# Mutating a nanobody against an archaeal cupin domain

The target is a cupin type-2 domain-containing protein from Archaea, and the sequence used here may be just one domain of it. The binder, a 121-residue nanobody, sits on a surface of β-strands and neighbouring loops. All structures and binding outcomes that follow are computed, and none has been measured.

Target sequence: MRISRLDEVGFEDFVERGSRSASRKTLVMEKFFRLRYYSLEPGGQTPFDIHDYEHVVVVVKGRGSIISREDEAPRIYHVAEGDVIHIGPRDPHQFVNTGNTPFEFLCFSTSSELYVGKVQEALGGKT

Starting nanobody: QVQLQESGGGLVQAGGSLRLSCAASGRTSSLASMGWFRQAPGTEREFVAAILVNVGNTYYADSVKGRFTISIDKAKNTVYLQMNSLKPEDTAVYYCAASRFGSLTNDPDYWGQGTQVTVSS

Numbering runs sequentially along each chain rather than following an antibody scheme. At the outset, the nanobody's CDR3 lies along the target strand from Arg75 to His78, CDR1 meets His78, and CDR2 reaches Ile67, Val96 and Thr98. Each mutant is made from and compared with the template, meaning the best design so far.

## S33E

S33E, in CDR1, is expected to be a much weaker binder than the template. Ser33 hydrogen bonds to the target's His78, whereas the glutamate mutant has no reliable modelled pose. A longer, charged side chain may not fit where the small hydroxyl does.

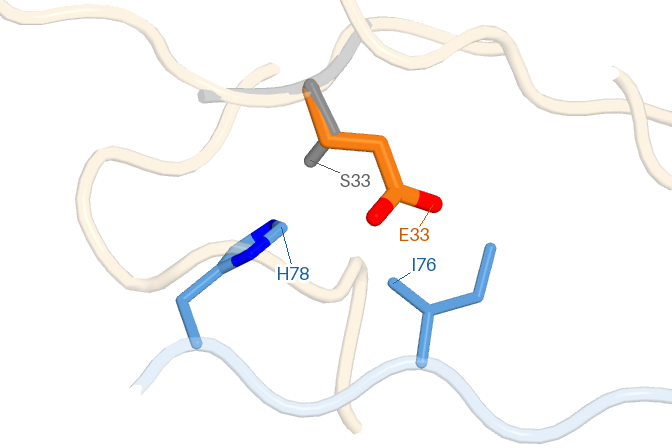
S33E laid onto the template's pose near Ile76 and His78, with the old side chain gray, the new one orange and target residues blue. Each close-up shows one of several predicted models, with close polar atoms joined by dashes; the description keeps to bonds found in a majority of the models.

## T105P

With T105P in CDR3, a weaker binder is expected. Thr105 rests against the target's Arg75 and Ile76 and hydrogen bonds to the Ile76 backbone; proline touches Tyr77 instead. The nanobody's Ser103 and Leu104 also lose their hydrogen bonds to Ile76. Proline cannot donate a hydrogen bond and constrains the backbone, which probably disturbs this stretch more than new packing elsewhere can offset.

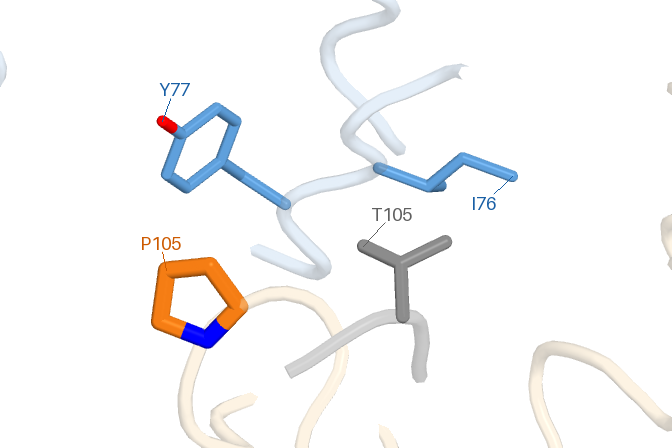
T105P beside target Ile76 and Tyr77, with the old binder laid onto the new pose.

## V55I

The CDR2 mutation V55I is expected to give a far weaker binder. Val55 packs against the target's Gly43 and Thr98, but with isoleucine no dependable pose emerges. Since only one carbon is added, the space here may be closely matched to valine.

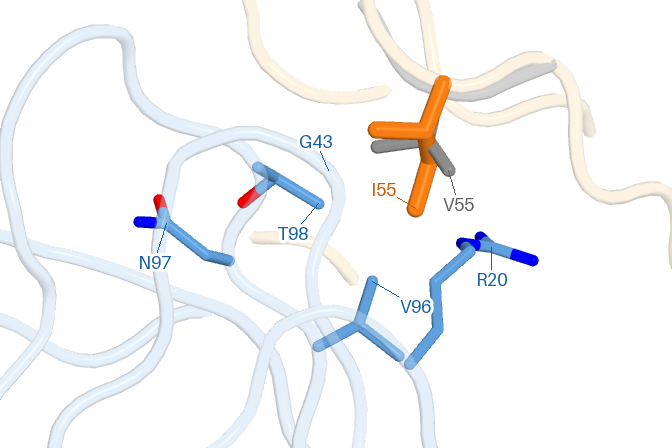
V55I laid onto the template's pose among target Arg20, Gly43, Val96, Asn97 and Thr98.

## S30D

S30D, in CDR1, is expected to be a stronger binder. Serine and aspartate both only graze the target's Arg63, so the contacts do not explain the gain, although a negative charge near that arginine could help. This mutant becomes the template.

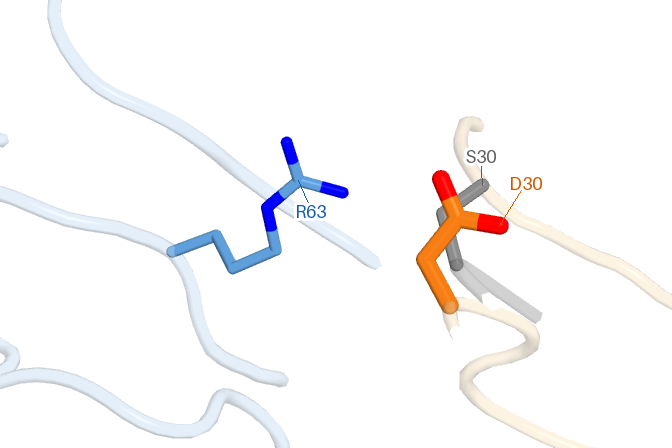
S30D beside the target's Arg63.

## F101Y

The expectation for F101Y, in CDR3, is a stronger binder. Phe101 merely brushes the target's Arg63 and His78, while tyrosine packs against Val79, Ala80 and Asp83 and hydrogen bonds to Asp83. The added hydroxyl plausibly anchors the ring, outweighing the loss of the hydrogen bond from the nanobody's Ser103 to the target's Ile76 backbone.

The template now carries both S30D and F101Y. In its model, the nanobody's Asp30 also makes a backbone hydrogen bond to Arg63, and Val55 reaches the target's Val96.

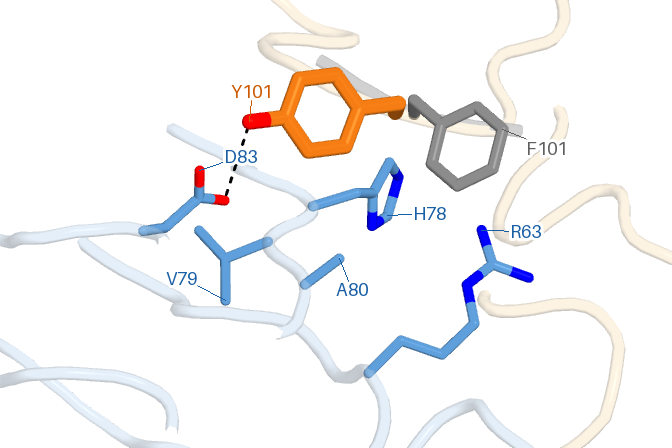
F101Y with target Arg63, His78, Val79, Ala80 and Asp83.

## G102N

A much weaker binder is expected from G102N. Gly102, in CDR3, forms a main-chain hydrogen bond with the backbone of the target's His78, and the mutant cannot be placed with confidence. Such a close approach may leave no room for a side chain, or may require backbone angles that favor glycine.

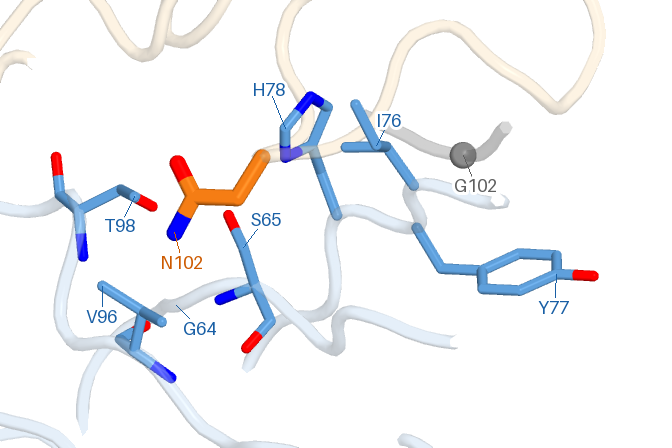
G102N laid onto the template's pose, with target residues including Ile76, Tyr77 and His78.

## Y59S

Y59S, in CDR2, is expected to be a far weaker binder. The ring of Tyr59 covers a hydrophobic patch formed by the target's Ile67, Pro74 and Ile76. With serine the pose becomes uncertain, presumably because so small and polar a residue leaves that patch uncovered.

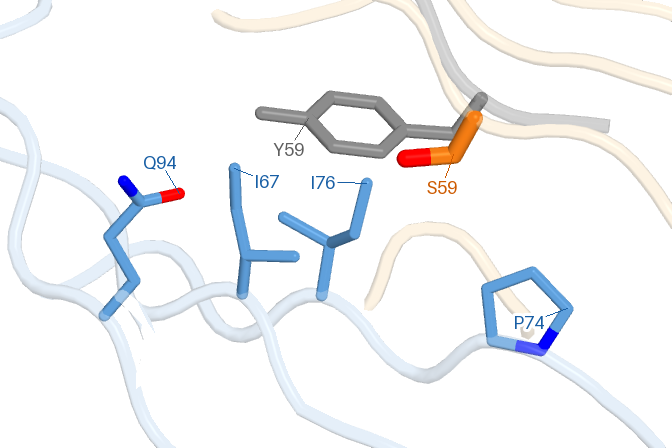
Y59S with target Ile67, Pro74, Ile76 and Gln94.

## Y101E

Y101E makes for a much weaker expected binder. Glutamate gives up tyrosine's packing on the target's Val79, Ala80 and Asp83 and its hydrogen bond to Asp83, and only skims His78. The nanobody's Asp30 also loses its bond to Arg63. Removing the ring and bringing a negative charge near Asp83 are both likely costs.

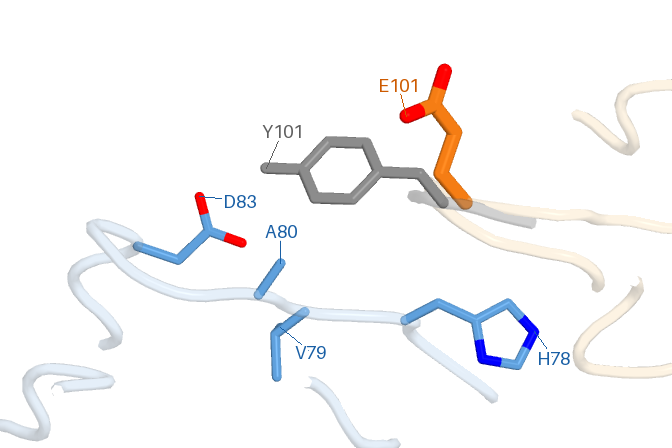
Y101E with target His78, Val79, Ala80 and Asp83.

## L52K

For L52K, in CDR2, the expected result is a far weaker binder. Leu52 lies against the target's Val96 and Thr98, and the lysine mutant finds no convincing pose. This largely nonpolar contact probably suits a compact hydrocarbon better than a long, charged chain.

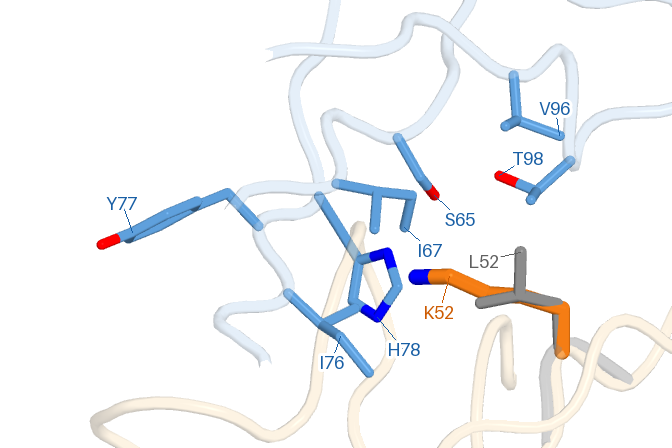
L52K laid onto the template's pose, with target residues including Ile76, Val96 and Thr98.

## D30E

D30E is expected to bind about as well as the template. The backbone hydrogen bond to the target's Arg63 gives way to a glancing contact, and the nanobody's Val55 leaves the target's Gly43. The tolerance suggests that negative charge matters more here than that bond. The template keeps Asp30.

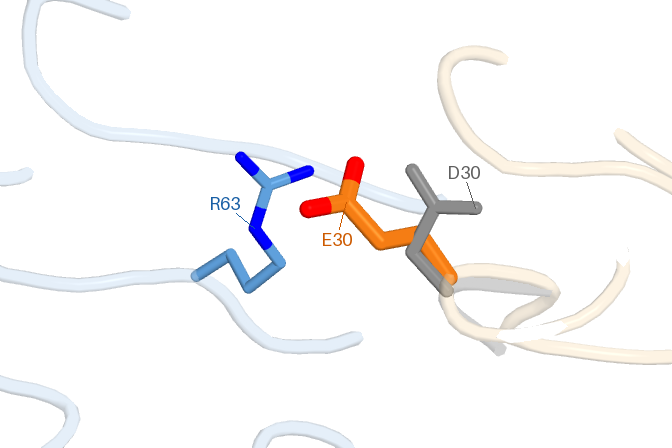
D30E beside the target's Arg63.

## S99D

The CDR3 mutant S99D is expected to be a much weaker binder. Ser99 hardly reaches the target's His78, whereas aspartate packs against it. New hydrogen bonds appear elsewhere, including one from the nanobody's Asn57 to the target's Arg20, but Val55 and Leu104 lose their packing on the target's Val96 and Ile76, respectively. The contacts give no clear explanation, though confining a carboxylate at the interface may be costly.

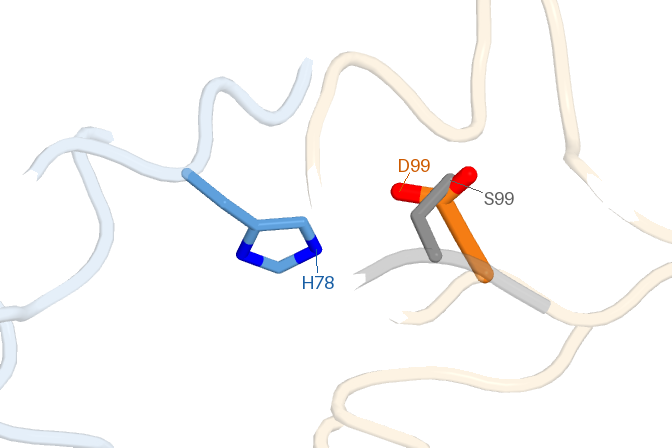
S99D beside the target's His78.

## G102W

With G102W, a far weaker binder is expected. The pose shifts, glycine's main-chain bond to the target's His78 disappears, and tryptophan makes no consistent target contact. The nanobody's Asp30 also loses Arg63, and Val55 loses Gly43 and Val96. The bulky ring appears to displace the binder.

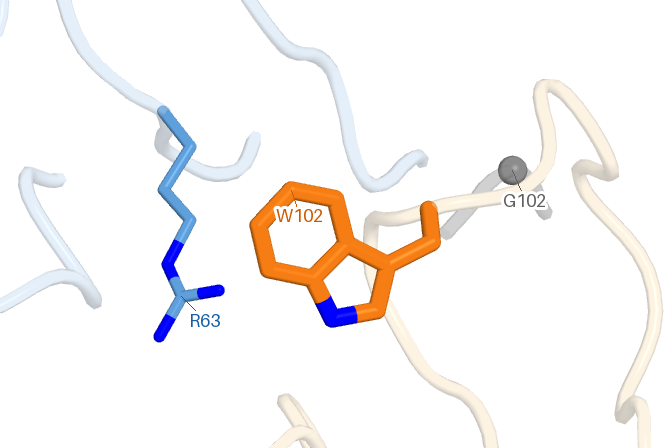
G102W with target Arg63, the old binder laid onto the new pose.

## V55N

V55N is expected to be a weaker binder. Valine packs on the target's Gly43, Val96 and Thr98, while asparagine lies only loosely near Arg20, Gly43, Val96 and Asn97. Together with the larger penalty for isoleucine, this suggests a need for both nonpolar character and valine's size.

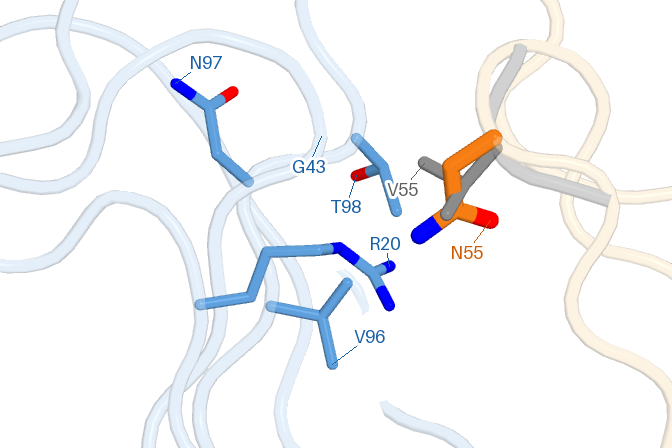
V55N among target Arg20, Gly43, Val96, Asn97 and Thr98.

## L52H

A much weaker binder is the expectation for L52H. Histidine retains leucine's contact with the target's Thr98 but not with Val96. The nanobody's Val55 also leaves Val96, Leu104 stops packing on Ile76, and Asp30 loses its bond to Arg63. As with lysine, a more polar, differently shaped residue seems to sit poorly here.

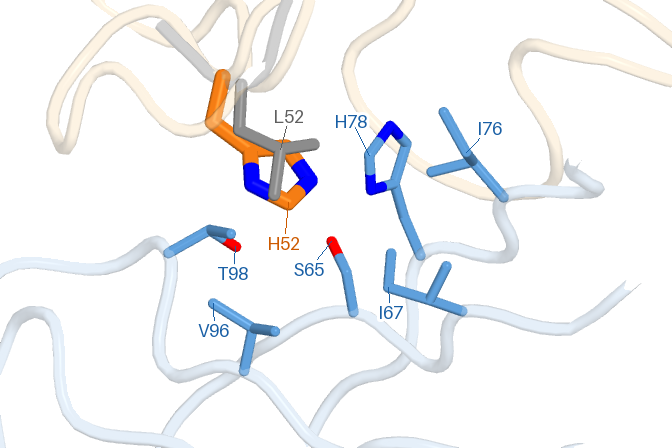
L52H with target residues including Ile76, Val96 and Thr98.

## N54F

N54F, in CDR2, is expected to give a weaker binder. Asn54 hydrogen bonds to the backbone of the target's Thr98. Phenylalanine instead lies along the target's Thr98, Gly99 and Asn100, and the nanobody's Val55 loses Val96. Packing on this polar loop apparently does not repay the lost hydrogen bond.

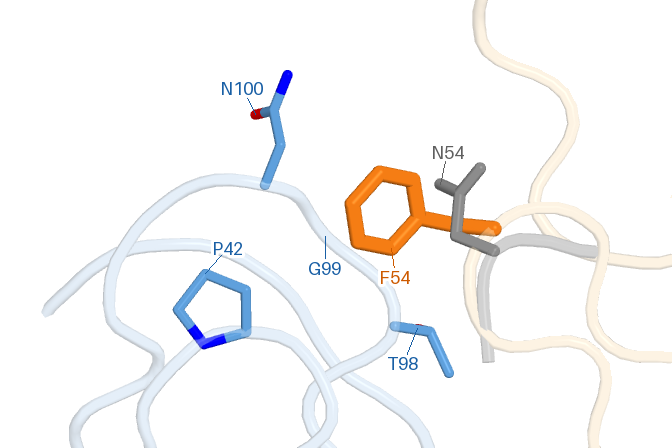
N54F with target Pro42, Thr98, Gly99 and Asn100.

## Y101W

Y101W is expected to be a far weaker binder. Tryptophan still packs on the target's Val79 and Asp83 and hydrogen bonds to Asp83, but Ala80 is lost, as is the contact between the nanobody's Val55 and the target's Val96. These modest changes do not fully account for the drop; the larger ring may fit less comfortably.

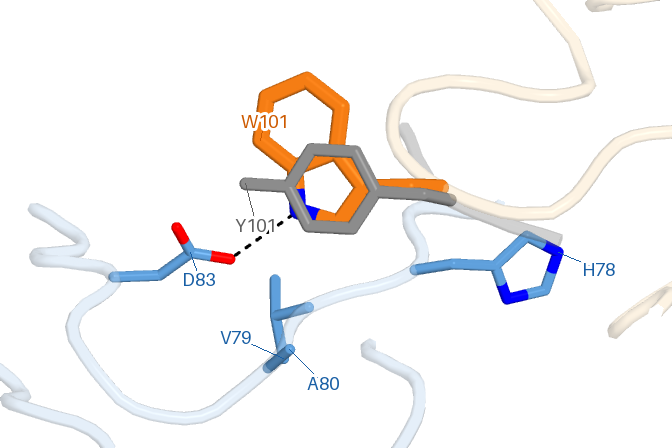
Y101W with target His78, Val79, Ala80 and Asp83.

## G102F

From G102F, a much weaker binder is expected. Phenylalanine preserves the main-chain bond to the target's His78 and adds packing on Asp83, but the nanobody's Tyr101 stops packing on Asp83 and Leu104 on Ile76. Keeping the bond is therefore not enough, and all the replacements tried suggest that a side chain here crowds the interface.

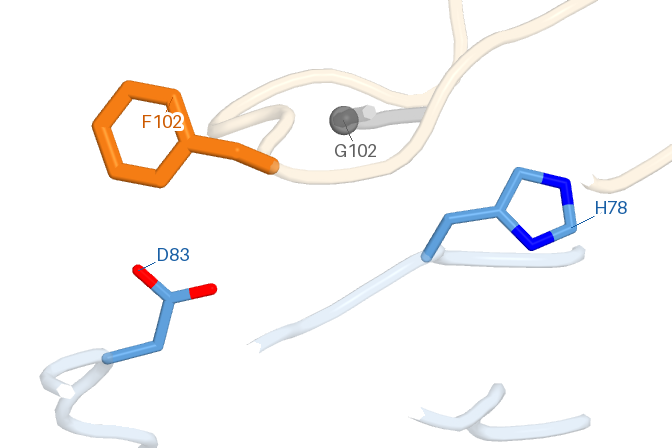
G102F with target His78 and Asp83, the old binder laid onto the new pose.

## R100K

R100K, in CDR3, is expected to leave binding essentially unchanged. Arg100 makes a backbone hydrogen bond to the target's Arg63, whereas lysine only lightly touches Arg63 and His78. The nanobody's Asp30 loses its bond to Arg63 too, so these bonds seem to contribute little. The template keeps Arg100.

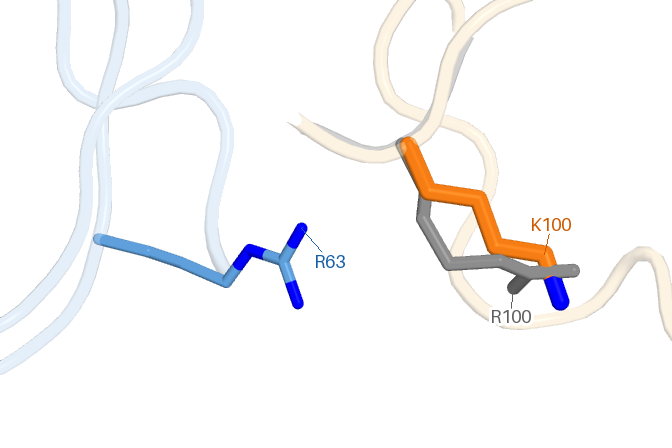
R100K beside the target's Arg63.

## The final design and what the target wants

The best design carries S30D and F101Y. It has a confidently modelled interface and is expected to be a much stronger binder than the starting nanobody.

Final nanobody: QVQLQESGGGLVQAGGSLRLSCAASGRTSDLASMGWFRQAPGTEREFVAAILVNVGNTYYADSVKGRFTISIDKAKNTVYLQMNSLKPEDTAVYYCAASRYGSLTNDPDYWGQGTQVTVSS

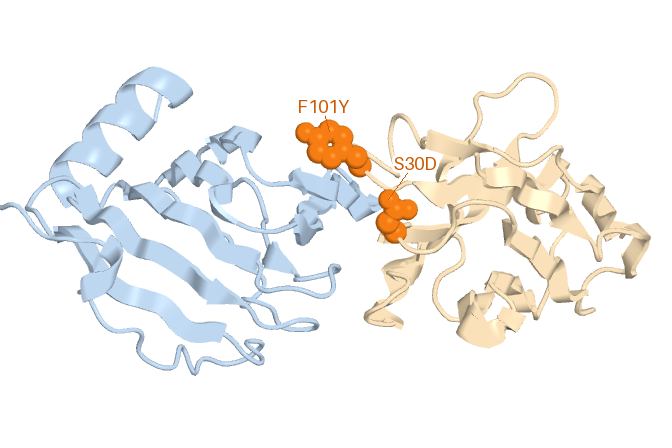
The whole final complex, with the target pale blue, the binder pale orange and side chains that differ from the start as orange spheres.

The predictions favor a CDR3 that lies closely along the target strand, with the backbones of Gly102 and Leu104 bonded to His78 and Ile76, respectively. They prefer glycine at 102 and threonine over proline at 105. At 101 they favor tyrosine, which combines a ring against the target's Val79 and Ala80 with a hydrogen bond to Asp83; phenylalanine, tryptophan and glutamate all fare worse.

In CDR2, the predictions favor well-fitted hydrophobic side chains: Tyr59 over the target's Ile67, Pro74 and Ile76, and Leu52 and Val55 against Val96 and Thr98. Beside them, the polar Asn54 suits the Thr98 backbone. Near the target's His78, small serines are preferred at nanobody positions 33 and 99. There is more latitude around the target's Arg63, where either acidic residue serves at 30 and lysine can replace arginine at 100.

The changes to avoid, by these predictions, are acidic residues at 33, 99 or 101, added bulk at 55, 101 or 102, and polar replacements at 52, 55 or 59.